Biochemist: What surface does this nanobody cover on its target, a plant serine protease inhibitor of the potato inhibitor I family?

The target sequence is MSTICEGKSSWPELVGARGDAAAATIERENPRVDAIVIREGSFVTADFRCDRVRVWVNSNRVVVRPPVIG

The starting nanobody is EVQLVESGGGLVQAGGSLRLSCAASGFTVGDYMTDWYRQAPGKQRVVVASISKRGGTGYSNSVKGRFTISRDNAKNTVYLQMNSLKPEDTAVYYCAAYVMDPGTGIHDKYWGQGTQVTVSS

In silico complex, binder last:
Amino acid sequence: MSTICEGKSSWPELVGARGDAAAATIERENPRVDAIVIREGSFVTADFRCDRVRVWVNSNRVVVRPPVIG
Amino acid sequence: EVQLVESGGGLVQAGGSLRLSCAASGFTVGDYMTDWYRQAPGKQRVVVASISKRGGTGYSNSVKGRFTISRDNAKNTVYLQMNSLKPEDTAVYYCAAYVMDPGTGIHDKYWGQGTQVTVSS
């Protein structure tokens, strides 16, 4: 069964932003998701979720990948 | 310190019901996404239900319509009501949450120790 996630699903414009600011922007722009700031290189579950955006940050807490629903 | 403690598991006949509880300490459950996972013998741990910090719920196809996740912020507890139980629901059930470290602003995933649910035919 395919899952279609509602609302904005990608934030490529947030690469280079602070992780906390990016998470706040994501949740404001799509109120259906929780934005979770995680350090790059962390192991994560392999599941797909329409209610989650992982915000990958480097050691300076700067976003290093486009945040996407998943 | 962050802790999640599951309870309410047990042995139940097929068609029966159980209610699992996930009592949280060290954080407020309403501030973070909270999930129920299960792990059947020899299988990987898979999500079955979630509740977002804004109260939105999600379910895997295998439990949709039979399981209900809910949250009681006054008791700082998340529940999983499991109805119409089947033998294939037999698993250890874990609750989990991504909780932000206030010093870094980075979320870490925390797990409870799990509660066994066994559904006999």
């Amino acid at each position: 069964m395919s899952t279609i996630c509602e609302g904005k699903s990608s934030w490529p414009e947030l690469v280079g932003a602070r992780g906390d600011a990016a998470a706040a922007t994501i949740e404001r722009e799509n109120p259906r998701v929780d934005a979770i700031v995680i350090r790059e290189g962390s192991f994560v579950t392999a599941d797909f979720r329409c209610d989650r955006v992982r915000v990958w940050v480097n050691s300076n807490r700067v976003v290093v990948r486009p945040p996407v629903i998943g | 310190e962050v802790q999640l403690v599951e309870s309410g598991g047990g042995l139940v006949q097929a068609g029966g019901s159980l209610r699992l509880s996930c009592a949280a300490s060290g954080f407020t459950v309403g501030d973070y996404m909270t999930d129920w996972y299960r792990q059947a013998p020899g299988k990987q741990r898979v999500v079955v239900a979630s509740i977002s910090k804004r109260g939105g719920t999600g379910y895997s196809n295998s439990v949709k319509g039979r399981f209900t996740i809910s949250r009681d912020n006054a008791k700082n507890t998340v529940y999983l009501q499991m109805n119409s139980l089947k033998p294939e629901d037999t698993a250890v059930y874990y609750c989990a949450a991504y909780v932000m470290d206030p010093g870094t602003g980075i979320h870490d995933k925390y797990w409870g120790q799990g509660t066994q649910v066994t559904v006999s035919s």

Structural biologist: It covers an exposed, largely hydrophobic strand, the end of a helix, and loops rich in aspartate and arginine. All the structures and outcomes here are computed, not measured. Numbering runs sequentially along each chain, with no antibody scheme.

Biochemist: In the binder's CDR2, Ser52 only grazes target Asp34. Is S52I an upgrade for binding?

Structural biologist: Yes, a predicted upgrade, and it becomes the running best. Isoleucine rests against target Arg32, Val33, Asp34 and Asp51. Filling that space seems to outweigh binder Arg54 losing its salt bridge to target Glu27 and its hydrogen bond to the Pro31 backbone.

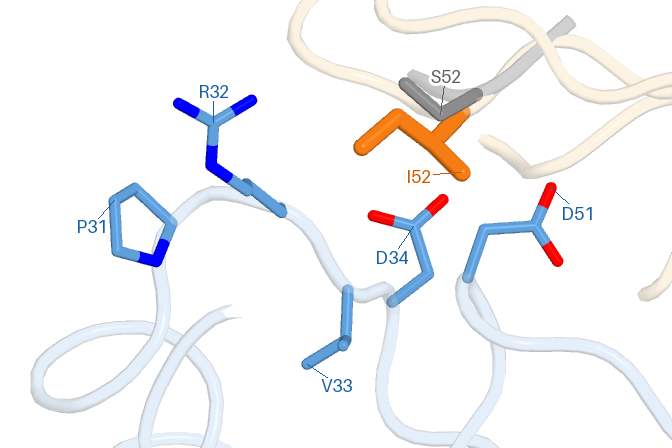
S52I, with the old side chain gray, the new one orange, and target residues including Val33 and Asp34 blue. These views use one predicted model apiece and draw its polar contacts as dashes; the text goes by what most predictions agree on, which may be fewer bonds.

Biochemist: Met33 in CDR1 nestles among target Asp34, Arg49, Asp51 and Arg52. Is M33W harmful or helpful?

Structural biologist: Very harmful, by prediction. The mutant has no reliable binding pose, so I can only infer that the rigid indole is too bulky for a space that flexible methionine fits.

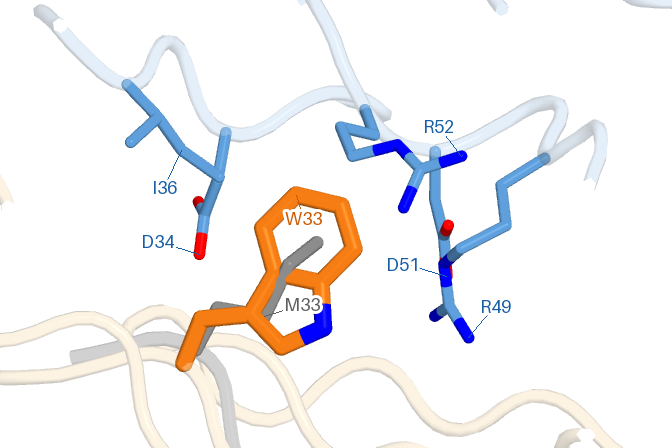
M33W beside target Asp34, Arg49, Asp51 and Arg52.

Biochemist: Gly58 in CDR2 makes no lasting contact. Is G58L predicted to bind more strongly?

Structural biologist: Yes, it appears to, and it joins S52I in the running best. Leucine reaches target Cys50 and Asp51. Binder Tyr37 also gains hydrogen bonds to target Asp47 and Arg49, and binder Met33 a backbone hydrogen bond to target Asp34. Replacing glycine may steady this whole patch.

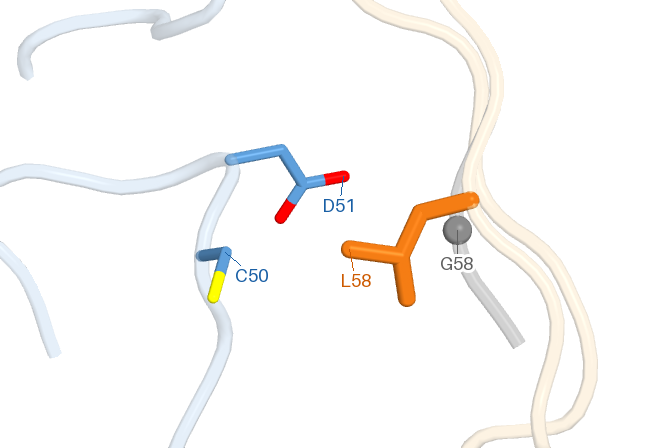
G58L beside target Cys50 and Asp51.

Biochemist: Tyr98 in CDR3 lies against target Ile36 and Arg52, hydrogen bonding to the latter. Does Y98R compromise binding?

Structural biologist: Yes, predicted binding suffers. The new arginine keeps only the Ile36 contact. A positive side chain is probably a poor partner for target Arg52, where tyrosine offers both a ring and a hydroxyl.

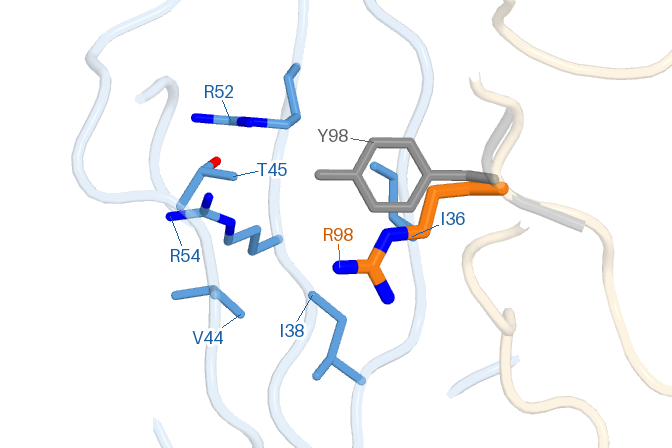
Y98R with target Ile36, Ile38 and Arg52.

Biochemist: Binder Leu58 touches target Cys50 and Asp51. Is the L58D mutant the better binder?

Structural biologist: No, it's predicted to be comparable, so leucine stays. Aspartate puts a negative charge near target Asp51, while binder Gly103 gains a backbone hydrogen bond to target Arg61. These may offset each other, or the position may not need a hydrophobic side chain.

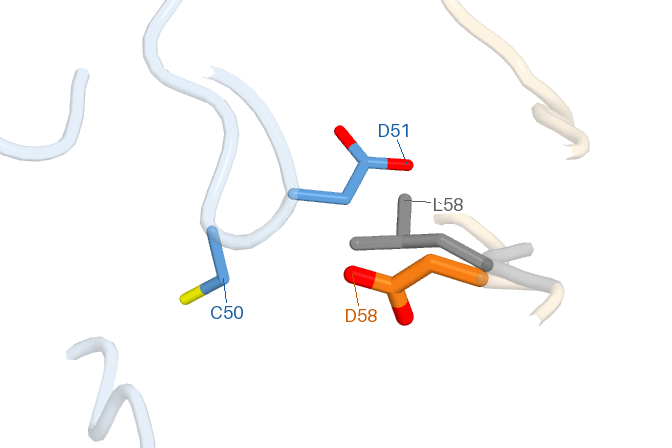
L58D beside target Cys50 and Asp51.

Biochemist: Thr104 in CDR3 makes a backbone hydrogen bond to target Arg61. Could T104E boost binding?

Structural biologist: No, it's expected to reduce binding sharply, and no dependable pose emerges. Glutamate might look attractive near an arginine, but the existing bond uses the backbone, and the contacts don't explain the loss.

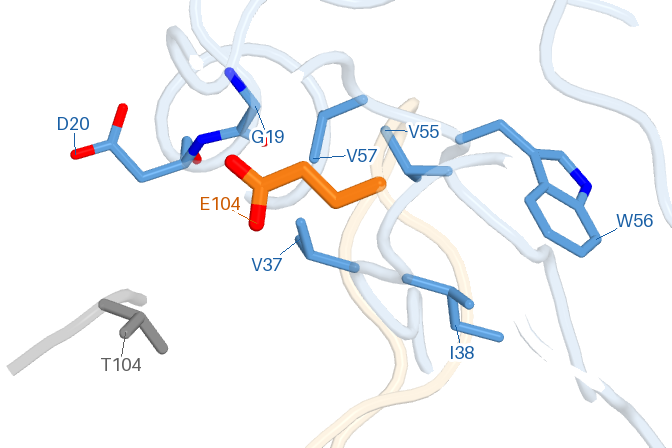
T104E laid onto the running best's pose, with target Asp20, Val37, Ile38 and Val57.

Biochemist: Binder Ile52 sits against target Arg32, Val33, Asp34 and Asp51. Is I52R an upgrade over the running best?

Structural biologist: No, a predicted downgrade. Arginine keeps those neighbors and hydrogen bonds to the Arg32 backbone, but binder Met33 loses its bond to target Asp34 and its packing against Arg49 and Arg52. The longer side chain may unsettle the methionine.

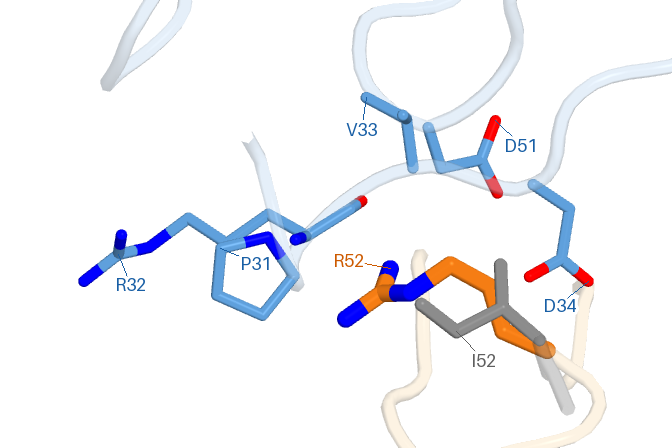
I52R with target Arg32, Val33, Asp34 and Asp51.

Biochemist: Binder Ser50 hydrogen bonds to target Asp51, which binder Ile52 also touches. His107 in CDR3 lies along target Ile36 and Val37, pairing backbones with Val37. Is S50K/I52R/H107I harmful or helpful?

Structural biologist: Severely harmful in the prediction, with no trustworthy pose to inspect. I52R is unfavorable alone, but I can't divide the larger loss among the three mutations.

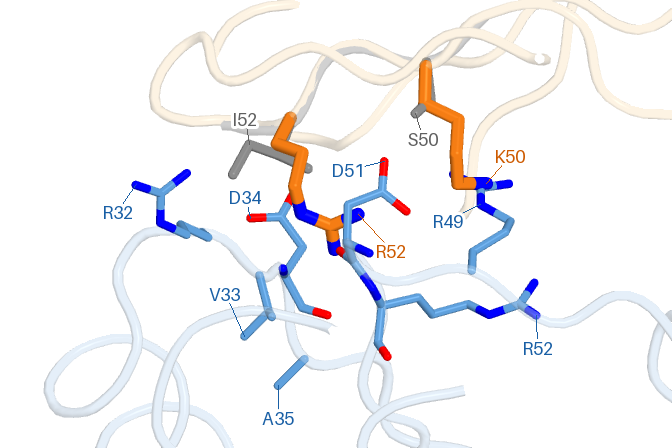
S50K and I52R from the triple mutant laid onto the running best's pose, with target Asp34, Arg49 and Asp51.

Biochemist: Asp31 in CDR1 has no consistent target contact. Is D31S predicted to bind more strongly?

Structural biologist: No, it appears comparable, and aspartate stays. Serine doesn't engage the target either, which probably explains the indifference.

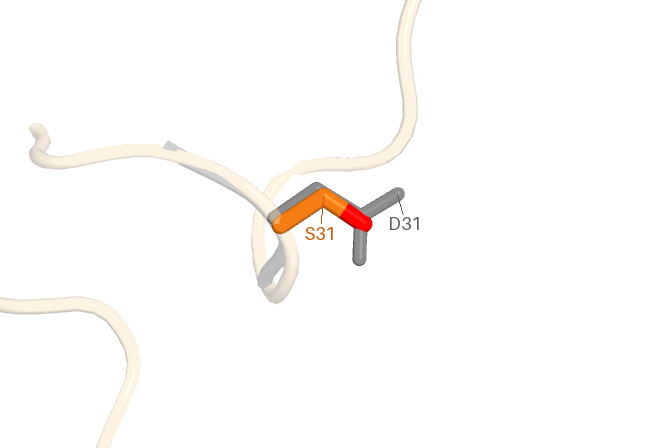
D31S, with no target residue near enough to draw.

Biochemist: Back to binder Leu58, against target Cys50 and Asp51. Does L58N compromise binding?

Structural biologist: No, it's predicted to match the running best, which keeps leucine. Asparagine gives up Cys50 but touches and hydrogen bonds to Asp51. With leucine, aspartate and asparagine all comparable, having a side chain here may matter more than its chemistry.

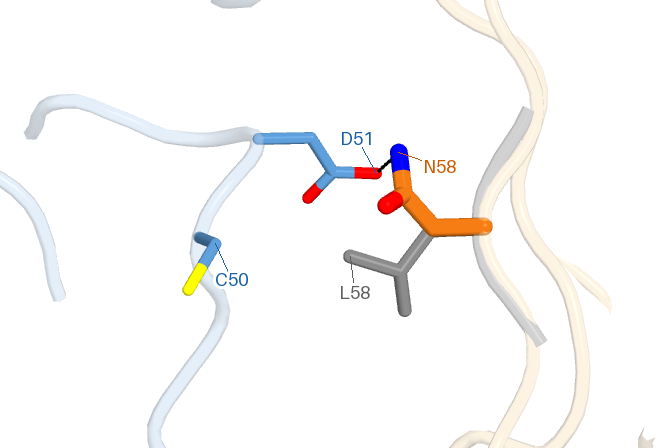
L58N beside target Cys50 and Asp51.

Biochemist: I52S restores the binder's serine where isoleucine meets target Arg32, Val33, Asp34 and Asp51. Is that the better binder?

Structural biologist: No, it's predicted to be far worse. Serine only brushes Asp34 and Asp51, and binder Tyr37 loses its hydrogen bonds to target Asp47 and Arg49. Binder Arg54 gains bonds to the target backbone, but these apparently can't replace isoleucine's packing.

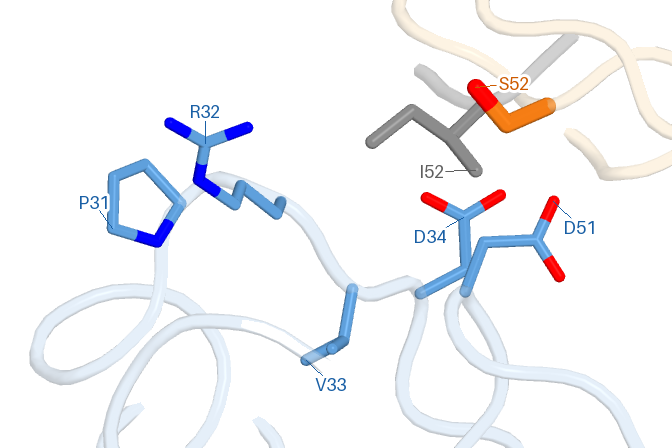
I52S with target Arg32, Val33, Asp34 and Asp51.

Biochemist: With Leu58 present, binder Met33 has a backbone hydrogen bond to target Asp34, besides touching it, Arg49, Asp51 and Arg52. Could M33W boost binding here?

Structural biologist: No, predicted binding drops steeply. Tryptophan touches only target Ile36 and Arg52, and binder Tyr37 and Ser50 lose hydrogen bonds to the target loop carrying Asp47, Arg49 and Asp51. The ring may be wedging that loop away.

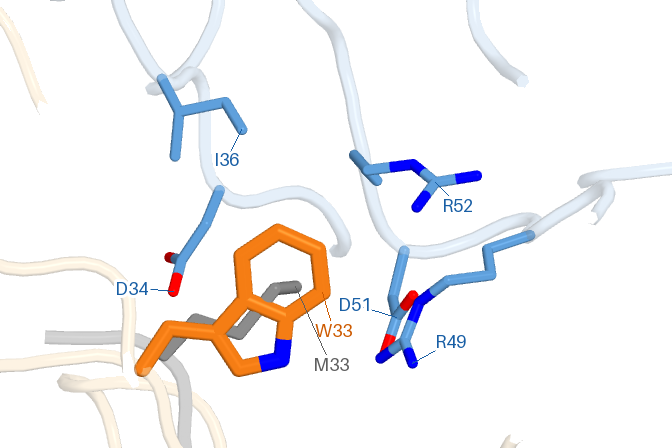
M33W with target Asp34, Ile36, Arg49 and Arg52.

Biochemist: Arg54 in CDR2 leans on target Pro31 and hydrogen bonds to the Glu27 backbone. Is R54H an upgrade?

Structural biologist: No, it's modelled as a downgrade. Histidine makes no stable contact, perhaps because its ring can't reach the backbone at a suitable angle. Binder Ile106 picks up target Arg39, apparently without compensating.

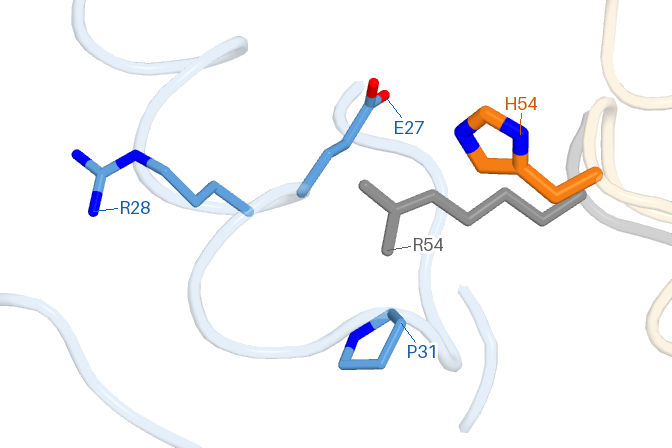
R54H with target Glu27, Arg28 and Pro31.

Biochemist: In CDR1, Tyr32 skims target Asp34 and Asp35 forms a salt bridge with target Arg49. In CDR3, Ile106 contacts target Val37, Ile38 and Val57. Is Y32F/D35S/I106L harmful or helpful?

Structural biologist: Helpful, the prediction suggests, and all three enter the running best. Phenylalanine still only skims Asp34, serine hydrogen bonds to Arg49, and leucine keeps Val37 and Ile38 while trading Val57 for target Arg61. Binder Met33 loses its backbone hydrogen bond. The overall fit may be better, but no single mutation can take the credit.

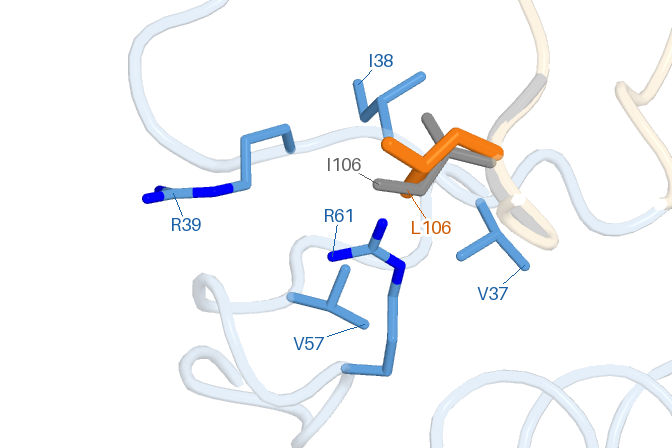
I106L from the triple mutant, with target Val37, Ile38, Val57 and Arg61.

Biochemist: In CDR3, Tyr98 engages target Ile36 and Arg52, Thr104 bonds to target Arg61, and His107 pairs with target Val37. Is Y98D/T104W/H107E predicted to bind more strongly?

Structural biologist: No, it appears to bind far more weakly. Aspartate keeps Ile36, tryptophan finds no steady partner, and glutamate just grazes target Phe43. The binder shifts, its Leu106 leaving target Val37, Ile38 and Arg61 to pair backbones with Phe43. Together the mutations probably dislodge CDR3 from the strand.

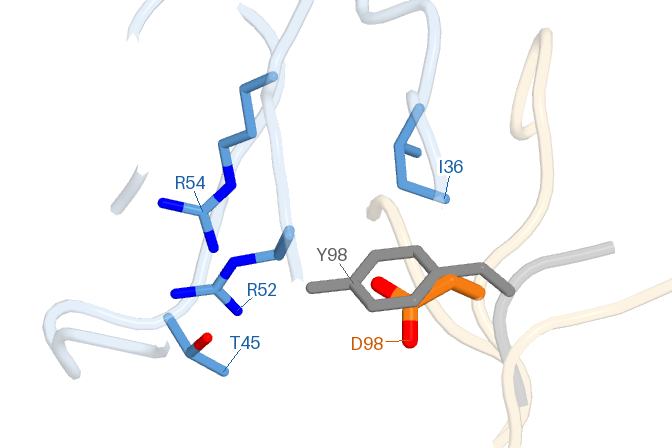
Y98D from the triple mutant, with target Ile36, Thr45 and Arg52.

Biochemist: Binder Met33 still lies among target Asp34, Arg49, Asp51 and Arg52. Does M33R compromise binding?

Structural biologist: Yes, it's predicted to. Arginine gains a salt bridge to target Asp51 and a bond to its backbone, but sits near positive Arg49 and Arg52. Binder Ser35, Tyr37 and Tyr98 lose their hydrogen bonds to those arginines. In this patch of mixed charge, the disruption likely outweighs the attraction.

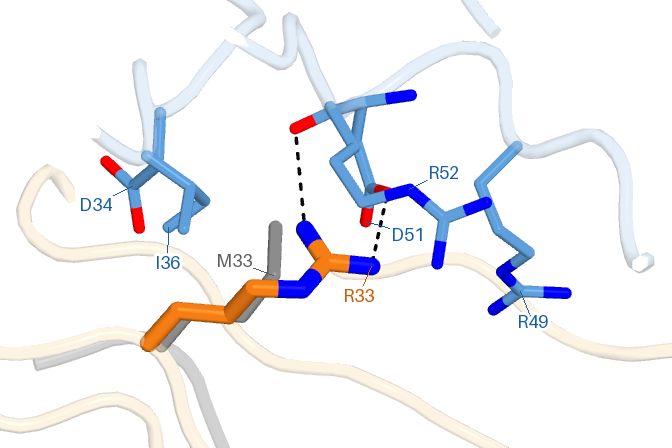
M33R beside target Asp34, Arg49, Asp51 and Arg52.

Biochemist: Binder Tyr98 touches target Ile36 and hydrogen bonds to Arg52. Is the Y98W mutant the better binder?

Structural biologist: No, it's predicted to be worse. Tryptophan covers target Ile36 and Ile38 but loses Arg52, as Y98R does. That suggests tyrosine's link to the arginine is worth more than extra hydrophobic contact.

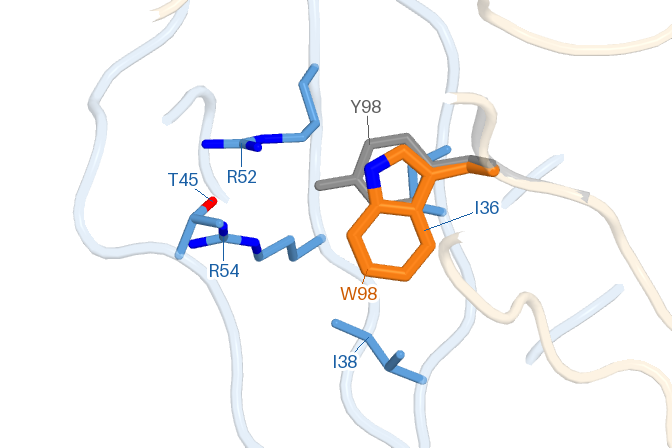
Y98W with target Ile36, Ile38 and Arg52.

Biochemist: The binder now has the smaller Ser35 near Met33, which contacts target Asp34, Arg49, Asp51 and Arg52. Could M33W boost binding in this setting?

Structural biologist: No, a large loss is predicted again. Tryptophan touches the two aspartates but neither arginine. Its poor showing in each background points to a mismatch of shape.

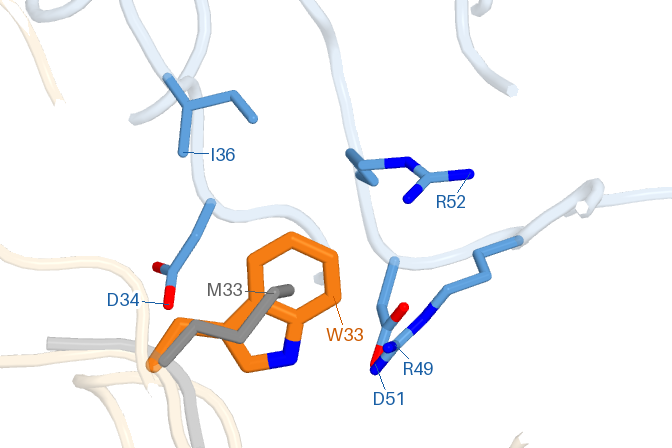
M33W among target Asp34, Arg49, Asp51 and Arg52.

Biochemist: Binder Arg54 still touches target Pro31 and bonds to the Glu27 backbone. Is R54N an upgrade?

Structural biologist: No, a predicted sideways move, so arginine stays. Asparagine hydrogen bonds to the Pro31 backbone, while binder Leu58 loses target Cys50. Compared with histidine, this suggests that reaching the backbone matters more than positive charge.

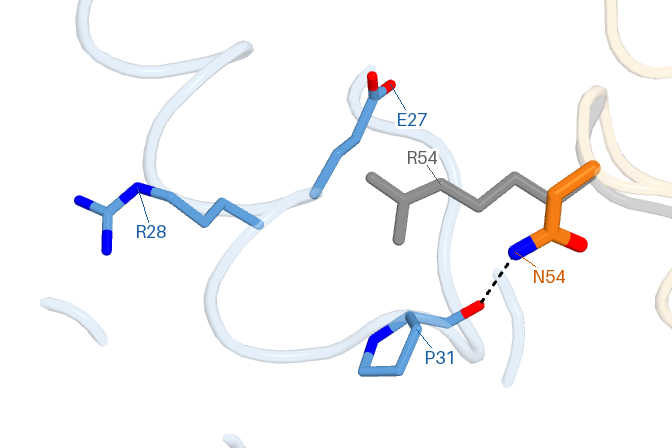
R54N with target Glu27, Arg28 and Pro31.

Biochemist: Which design comes out best overall?

Structural biologist: The one carrying Y32F/D35S/S52I/G58L/I106L, which has a confidently modelled interface and is predicted to bind far better than the start.

Its sequence is EVQLVESGGGLVQAGGSLRLSCAASGFTVGDFMTSWYRQAPGKQRVVVASIIKRGGTLYSNSVKGRFTISRDNAKNTVYLQMNSLKPEDTAVYYCAAYVMDPGTGLHDKYWGQGTQVTVSS

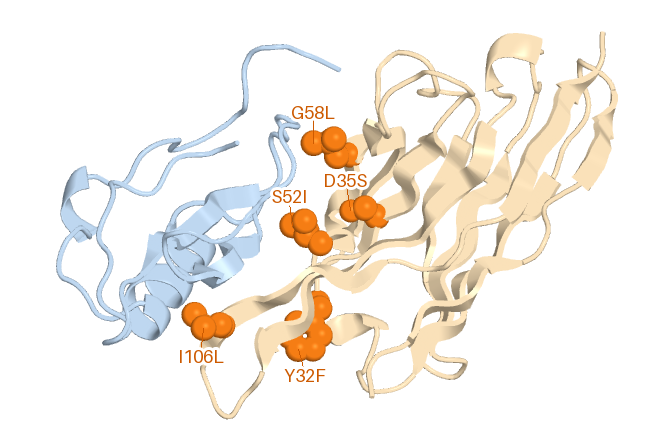
The whole final complex, with the target pale blue, the binder pale orange, and side chains that differ from the start as orange spheres.

Biochemist: So what does this target want from a binder?

Structural biologist: The predictions favor snug, uncharged side chains against the charged patch of target Asp34, Arg49, Asp51 and Arg52. On the binder, that means flexible methionine at 33 and branched isoleucine at 52, with Ser35, Tyr37 and Ser50 supplying hydrogen bonds nearby. Tyrosine is favored at 98, where it spans target Ile36 and Arg52.

Along the target strand, the favored design rests binder Leu106 on target Val37 and Ile38 and pairs the backbone of binder His107 with Val37. Other binder positions look more forgiving: 58 takes leucine, aspartate or asparagine, and 54 takes arginine or asparagine, both of which can hydrogen bond to the target backbone.

The predictions argue against tryptophan or arginine at binder positions 33 and 98, serine or arginine at 52, histidine at 54, glycine at 58, glutamate at 104, and combinations that pull CDR3 off the strand.